# Fitting a nanobody to a SET domain protein

The nanobody studied here covers a patch of helices, loops and a short strand on a SET domain-containing protein from Bacteroidota. This surface mixes histidines and tyrosines with charged side chains and exposed backbone groups.

Target sequence: MLSLPHLYVAPSDLGGRGVFTARSIPPETIIELAPVILLSAEDRVIIHETHLHDYYFQWDGNRAAIALGLGSIYNHANQANAAFKLDYEFKQIRFAAVCEISAGSEITVDYRLGAPDMKLWFTDES

Starting nanobody: QVQLQESGGGLVQPGGSLRLSCAASGTSARLRSMGWYRQAPGKERELVASITYRGNILYAESVEGRFTISRDNVKNTLYLQMNSLKPEDTAMYYCRDRDTGSWGQGTQVTVSS

Modelled complex:
Amino acid sequence: MLSLPHLYVAPSDLGGRGVFTARSIPPETIIELAPVILLSAEDRVIIHETHLHDYYFQWDGNRAAIALGLGSIYNHANQANAAFKLDYEFKQIRFAAVCEISAGSEITVDYRLGAPDMKLWFTDES
Amino acid sequence: QVQLQESGGGLVQPGGSLRLSCAASGTSARLRSMGWYRQAPGKERELVASITYRGNILYAESVEGRFTISRDNVKNTLYLQMNSLKPEDTAMYYCRDRDTGSWGQGTQVTVSS
């Protein structure tokens, strides 16, 4: 497990709580390796009907993953400054900066794209 | 707060296809947790497919492999592609915004030989 030492949770202008950094983060820096609690496909159906439907990540085999650390708190932005990747082997989610993130800024990801291991959407016409 | 309008229902023969649309208005550019539900005569309303804020997708077992949920974030529109339709799929189909609890008015799908 790895986490940058200057991450903190605070109220977010995007709604609810968000994850922020007290110091600038260079591009491609690993922000957090968040371990996950894995839930079976049957349990995923159950939590999908609860408030957890907005917090779990879809895992392999129709399973669900609840990220520990700060991994379940990152908010969405269309112009996100970070990205996440599912690590099935080590049962963790890797969050990394895609651009420089200024001190005091919220760290955001783009949930529109789904998990980074999702299949190619279409051709290069995006 | 959110207004939902379904379209695309109709009469189709078994094995045919339909594509349902649900236009959402009154929302910002925020991602939403949305779902398709259906209710057949004499039955309770059941979940067909949903897609959440984080892109998690759940299908009812009876439609998995035949139906596909998707969304267009530019048009704020939710879709349900229904292939290999069976008479058992006959129902009123409803769009739901799970964040607000709002329902659309429904669109009828009838699969008849």

Every structure and outcome below is a computed prediction, and none comes from a binding experiment. Residues are numbered sequentially along each chain, without an antibody numbering scheme.

Initially, the binder's CDR2 loop reaches the target's Asp54 to Gln58 stretch, His76 and Tyr111. CDR1 meets the target's Asp54, His76, Tyr111 and Arg112, while CDR3 lies beside His48, Glu49 and His53. All substitutions are in the binder, and each variant is built on the best design so far and compared with it.

## CDR2 and its flanking loops

Given glycine 55 to serine and aspartate 99 to asparagine, the variant is expected to surpass the starting design in binding. Binder Gly55 only grazed target Gln58, whereas serine hydrogen-bonds to the backbone of target Tyr111. Asparagine at 99 removes a negative charge that sat close to target Asp54. Either change could explain the gain, and both are carried forward.

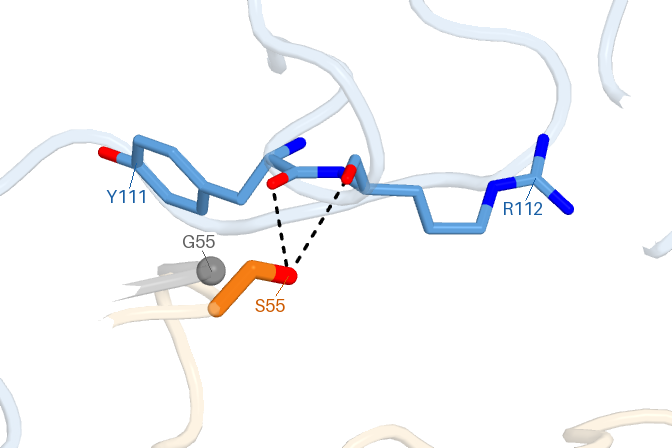
Glycine 55 to serine near target Tyr111 and Arg112, with the old side chain in gray, the new one in orange and target residues in blue. The close-ups each come from a single predicted structure, whose polar contacts are dashed; the description keeps to bonds found in a majority of the models.

If the binder is given serine 33 to phenylalanine and asparagine 56 to isoleucine, it is predicted to bind far worse. Binder Ser33 hydrogen-bonded to target His53 and Asp54, and binder Asn56 to the backbone of target Tyr56 and Gln58. Neither new side chain can make such bonds, and no reliable complex emerges to show which matters more.

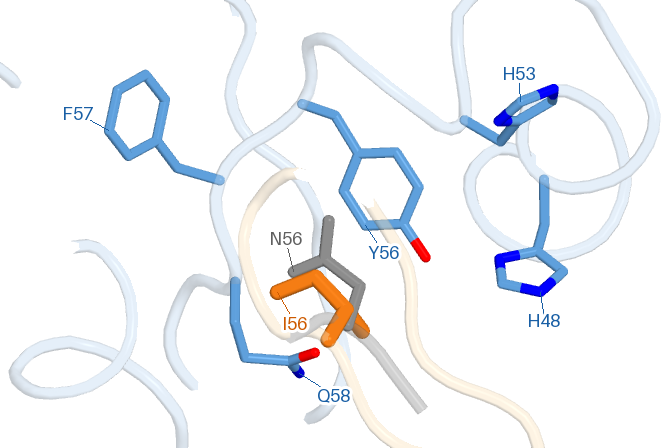
Asparagine 56 to isoleucine, with target His53, Tyr56, Phe57 and Gln58.

Asparagine 56 to leucine, on its own, is predicted to be strongly unfavorable. Again the binder finds no dependable placement. Leucine may be hard to accommodate against the target backbone, where asparagine's amide made hydrogen bonds.

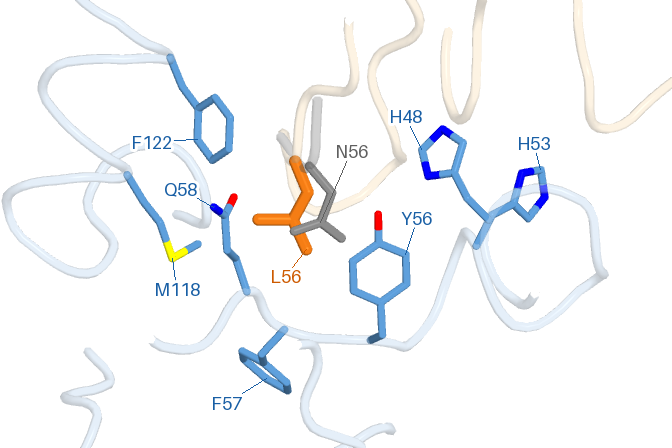
Asparagine 56 to leucine among target His53, Tyr56, Phe57 and Gln58.

If we introduce asparagine 56 to tyrosine and arginine 98 to serine, we expect much looser binding. The docking is too uncertain to read. A ring at 56 may crowd the target's Tyr56 and Gln58, but serine also cannot reproduce binder Arg98's salt bridge to target Glu49, so the cause is unresolved.

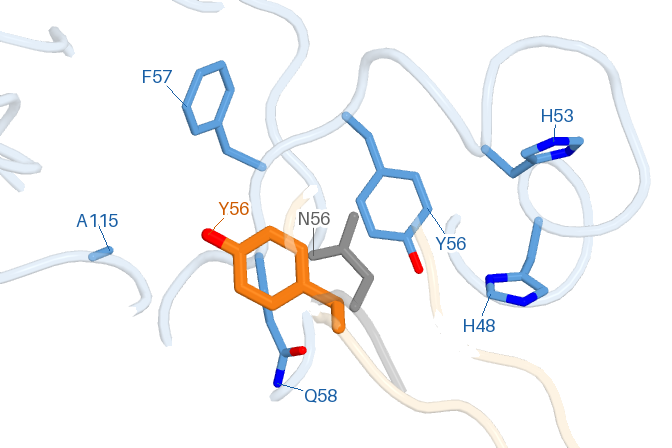
Asparagine 56 to tyrosine beside target Tyr56, Phe57 and Gln58.

## The Tyr111 region and the histidine patch

The predicted outcome of arginine 54 to lysine is a gain in binding. Binder Arg54 hydrogen-bonded to the target backbone at Asp54, Tyr55 and Ser72, and to Tyr111. Lysine keeps the Tyr55 bond and still lies against target Tyr55, Phe57 and Tyr111. The lost bonds do not explain a gain, though the slimmer, still positive side chain may fit this aromatic pocket more easily. Lys54 is kept.

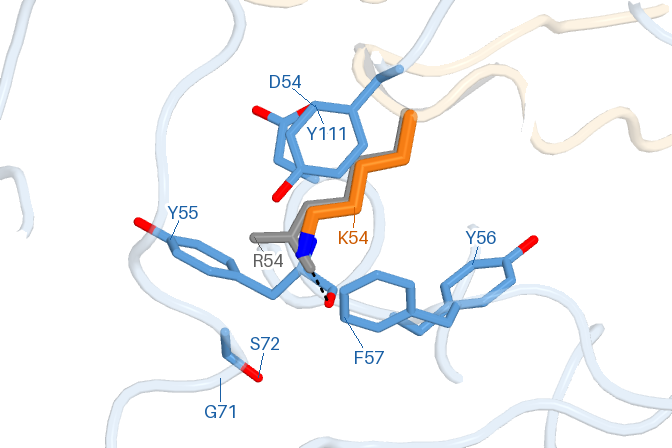
Arginine 54 to lysine among target Asp54, Tyr55, Phe57, Ser72 and Tyr111.

After serine 55 to isoleucine and arginine 98 to lysine, the binder is predicted to bind more loosely. Lysine preserves the arginine's contacts with target His48, Glu49 and His53. Isoleucine trades the hydrogen bond to the target's Tyr111 backbone for nonpolar contact with Tyr111 and Arg112. The binder shifts, pulling its Leu31 away from those residues and breaking its Lys54 bond to target Tyr55. Position 55 is the likelier cause, although this pair cannot establish that.

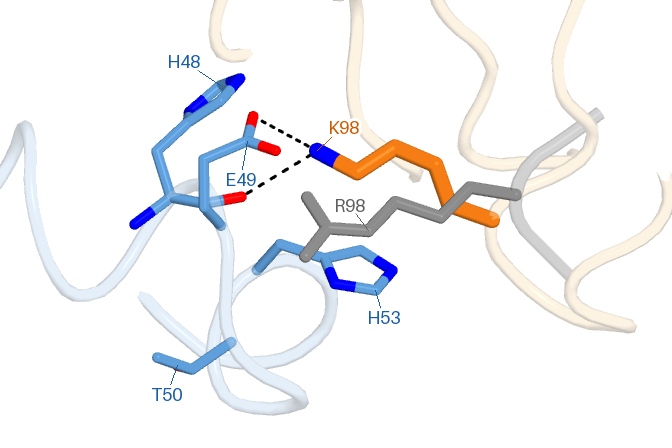
Arginine 98 to lysine beside target His48, Glu49 and His53.

Given arginine 98 to leucine, the variant is expected to roughly equal the best design so far in binding. The salt bridge to target Glu49 and the bond to the His48 backbone disappear, and leucine merely brushes His53. Those polar contacts appear dispensable, perhaps because water competes for them. The binder keeps Arg98 at this step.

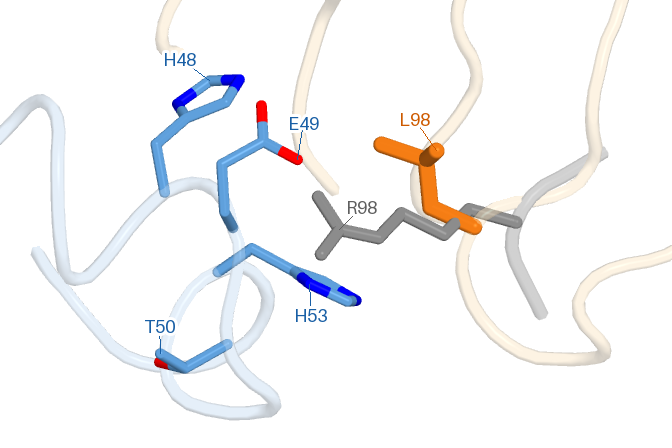
Arginine 98 to leucine near target His48, Glu49 and His53.

If the binder is given serine 55 to methionine, it is expected to bind worse. Like isoleucine, methionine rests against target Tyr111 and Arg112 without the serine's backbone bond, and binder Leu31 loses contact with Tyr111. This single substitution suggests that a small polar side chain suits the site better than a large hydrophobic one.

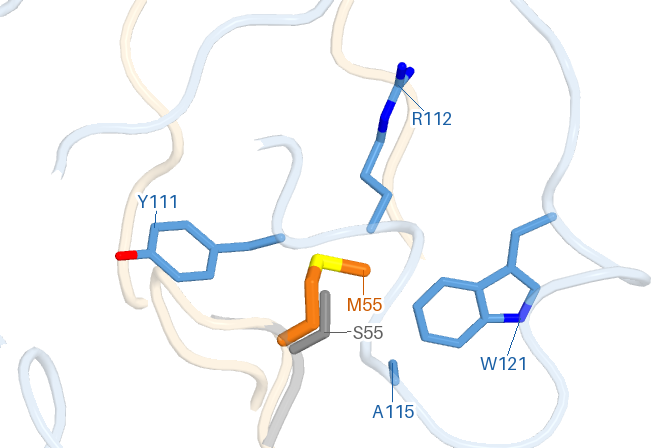
Serine 55 to methionine beside target Tyr111 and Arg112.

Lysine 54 to isoleucine is computed to be highly unfavorable. Isoleucine contacts target Asp54 and Tyr111 but gives up lysine's contacts with Tyr55 and Phe57. The binder moves, and its Ser33 and Ser55 lose hydrogen bonds to target His53 and Tyr111, respectively. A short, branched side chain probably cannot reach into the pocket as lysine and arginine do.

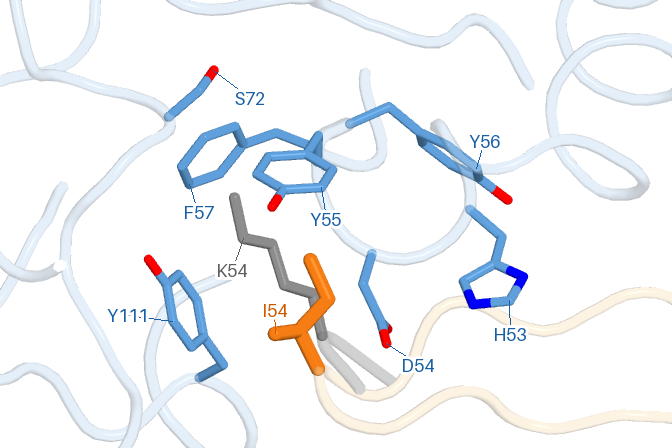
Lysine 54 to isoleucine among target Asp54, Tyr55, Phe57 and Tyr111.

## Along the target's His53 to Gln58 stretch

If we introduce lysine 54 to glutamate and asparagine 56 to methionine, the prediction is far looser binding. No trustworthy arrangement of the complex is found. Glutamate would bring negative charge toward the backbone carbonyl of target Tyr55, and methionine would replace asparagine's hydrogen bonds with added length. Either could be responsible.

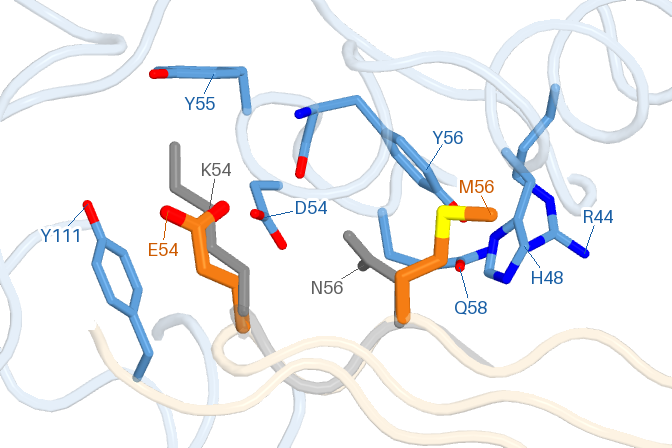
Lysine 54 to glutamate and asparagine 56 to methionine, overlaid on the earlier design's pose near target Asp54, Tyr55, Tyr56, Gln58 and Tyr111.

The modelled outcome of asparagine 56 to alanine with arginine 98 to leucine is a gain in binding. Alanine forgoes asparagine's hydrogen bonds but stays against target Tyr56 and Gln58, while leucine rests on His53 without the Glu49 salt bridge. The binder resettles: its Ser33 engages target His53 more fully and its Ser50 nestles against His48, while its Leu31 leaves His76, Tyr111 and Arg112.

Because Leu98 alone made little difference, the gain points to Ala56, at least in this pairing. Small size seems to matter more at 56 than hydrogen bonding, which would also fit the results with bulkier side chains. Both substitutions are carried forward.

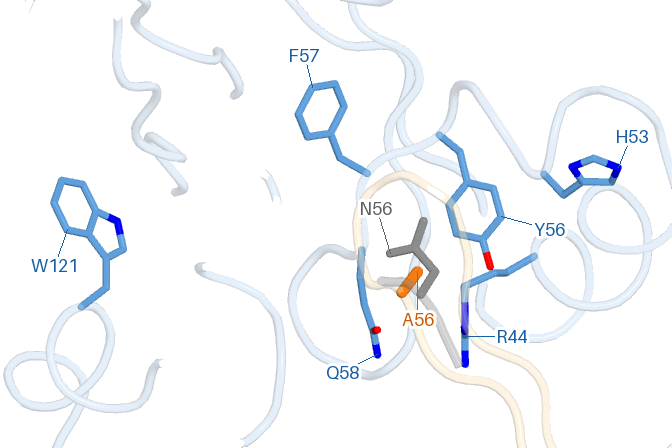
Asparagine 56 to alanine beside target Tyr56, Phe57 and Gln58.

After isoleucine 57 to arginine, the binder is predicted to bind about as before. Binder Ile57 used its backbone to hydrogen-bond to target Arg44 and Gln58, whereas arginine makes no lasting contact. Binder Arg32 gains a contact with target Asp54, which may compensate, but the contacts give no clear explanation. Ile57 stays.

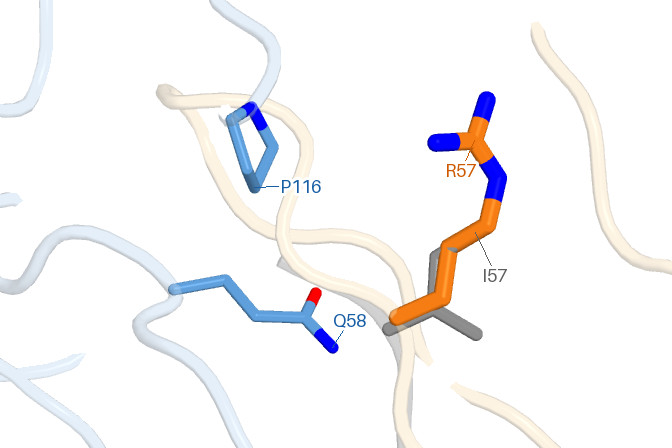
Isoleucine 57 to arginine near target Gln58 and Pro116.

## Around the target's His53, Asp54 and His76

Given serine 33 to alanine and tyrosine 53 to leucine, the variant is expected to fall short of the best design so far in binding. Alanine still touches target His53 but lacks the hydroxyl that bonded to His53 and Asp54. Binder Tyr53 lay against target Asp54, His76 and Tyr111 and bonded to the His76 backbone, whereas leucine only skims them. Both losses plausibly contribute.

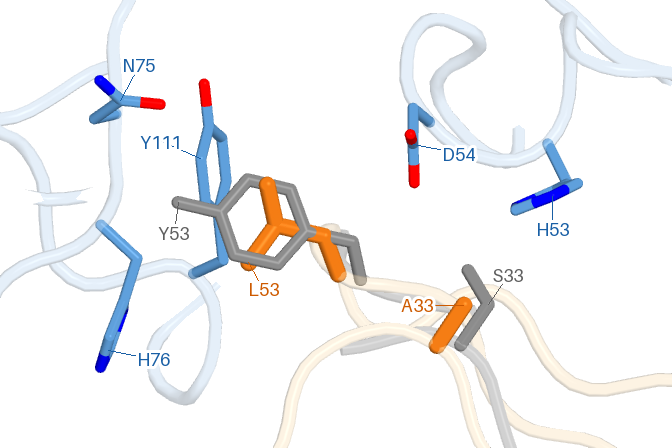
Tyrosine 53 to leucine and serine 33 to alanine, with target His53, Asp54, His76 and Tyr111.

If the binder is given tyrosine 53 to methionine and lysine 54 to methionine, it is expected to bind much worse. Of the tyrosine's partners, Met53 retains only target Asp54. Met54 reaches the aromatic pocket but cannot make lysine's bonds to the target backbone at Tyr55 and Ser72. Binder Ser33 also loses hold of target His53. Hydrophobic contact seems a poor replacement for these polar groups, though the two effects cannot be separated.

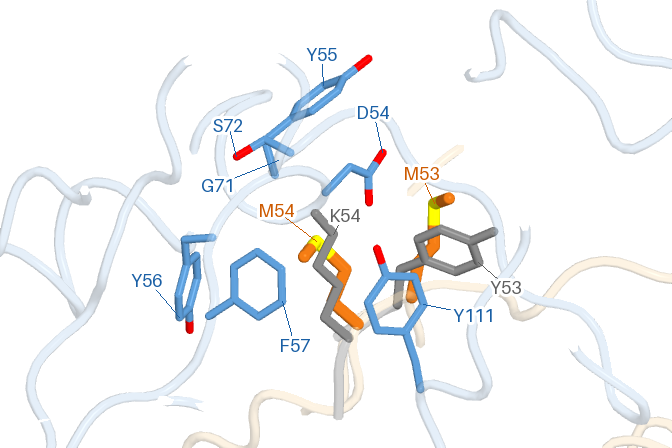
Lysine 54 to methionine and tyrosine 53 to methionine, with target Asp54, Tyr55, Phe57, Ser72 and Tyr111.

Serine 33 to aspartate is predicted to be very unfavorable. Aspartate still hydrogen-bonds to target His53, but it places a negative charge beside target Asp54, formerly the serine's bonding partner. Repulsion is the probable cause, and binder Thr52 and Leu98 also lose contact with His53.

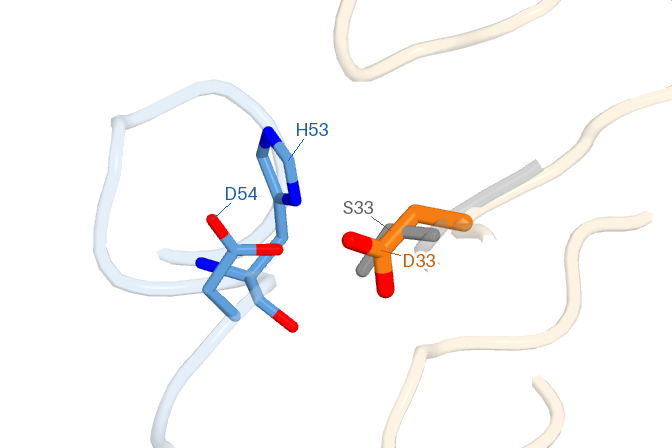
Serine 33 to aspartate beside target His53 and Asp54.

If we introduce serine 33 to leucine and leucine 98 to threonine, we expect looser binding. Leu33 leans on target His48 and His53 without serine's hydrogen bonds, and Thr98 no longer holds contact with His53. Binder Asn99 also loses a hydrogen bond to target Asp54. The weakened polar network may explain the result, but neither substitution is isolated.

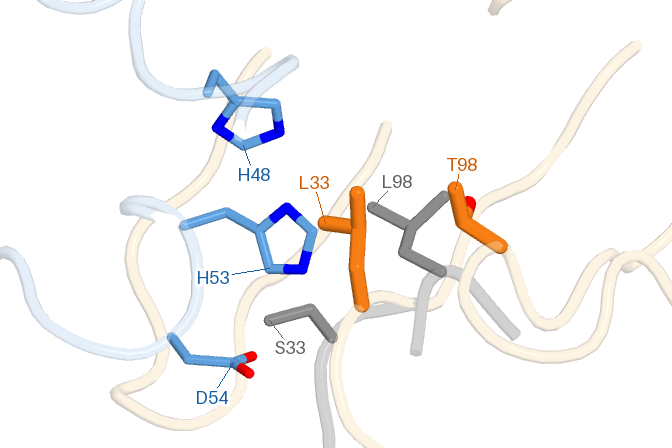
Serine 33 to leucine and leucine 98 to threonine, with target His48, His53 and Asp54.

## The interface as a whole

The best design combines arginine 54 to lysine, glycine 55 to serine, asparagine 56 to alanine, arginine 98 to leucine and aspartate 99 to asparagine. It is predicted to bind far better than the starting nanobody, with a confidently modelled interface.

Final nanobody: QVQLQESGGGLVQPGGSLRLSCAASGTSARLRSMGWYRQAPGKERELVASITYKSAILYAESVEGRFTISRDNVKNTLYLQMNSLKPEDTAMYYCRDLNTGSWGQGTQVTVSS

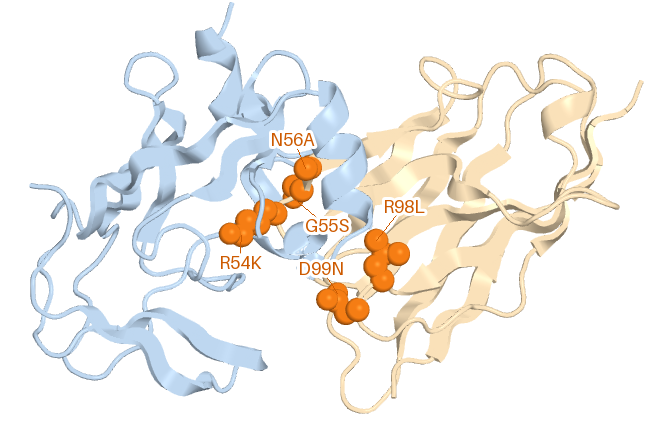
The final complex, with the target in pale blue, the binder in pale orange and the side chains that differ from the start as orange spheres.

The predictions favor an interface carried by binder positions 33 and 53 to 56. Position 54 suits a long, positive side chain, preferably lysine, that passes the target's aromatic rings to reach its backbone. Position 55 suits serine, bonded to the backbone of target Tyr111, and position 56 suits a residue as small as alanine. Tyrosine at 53 spans target Asp54, His76 and Tyr111, although it was only replaced alongside other changes.

Near target Asp54, the predictions favor neutral hydrogen-bonding groups, such as binder Ser33 and Asn99. Positions 57 and 98 look more tolerant, and the salt bridge to target Glu49 appears optional. The changes to avoid are negative charge near target Asp54, bulky side chains at 55 or 56, and hydrophobic replacements for the polar groups at 33 and 54.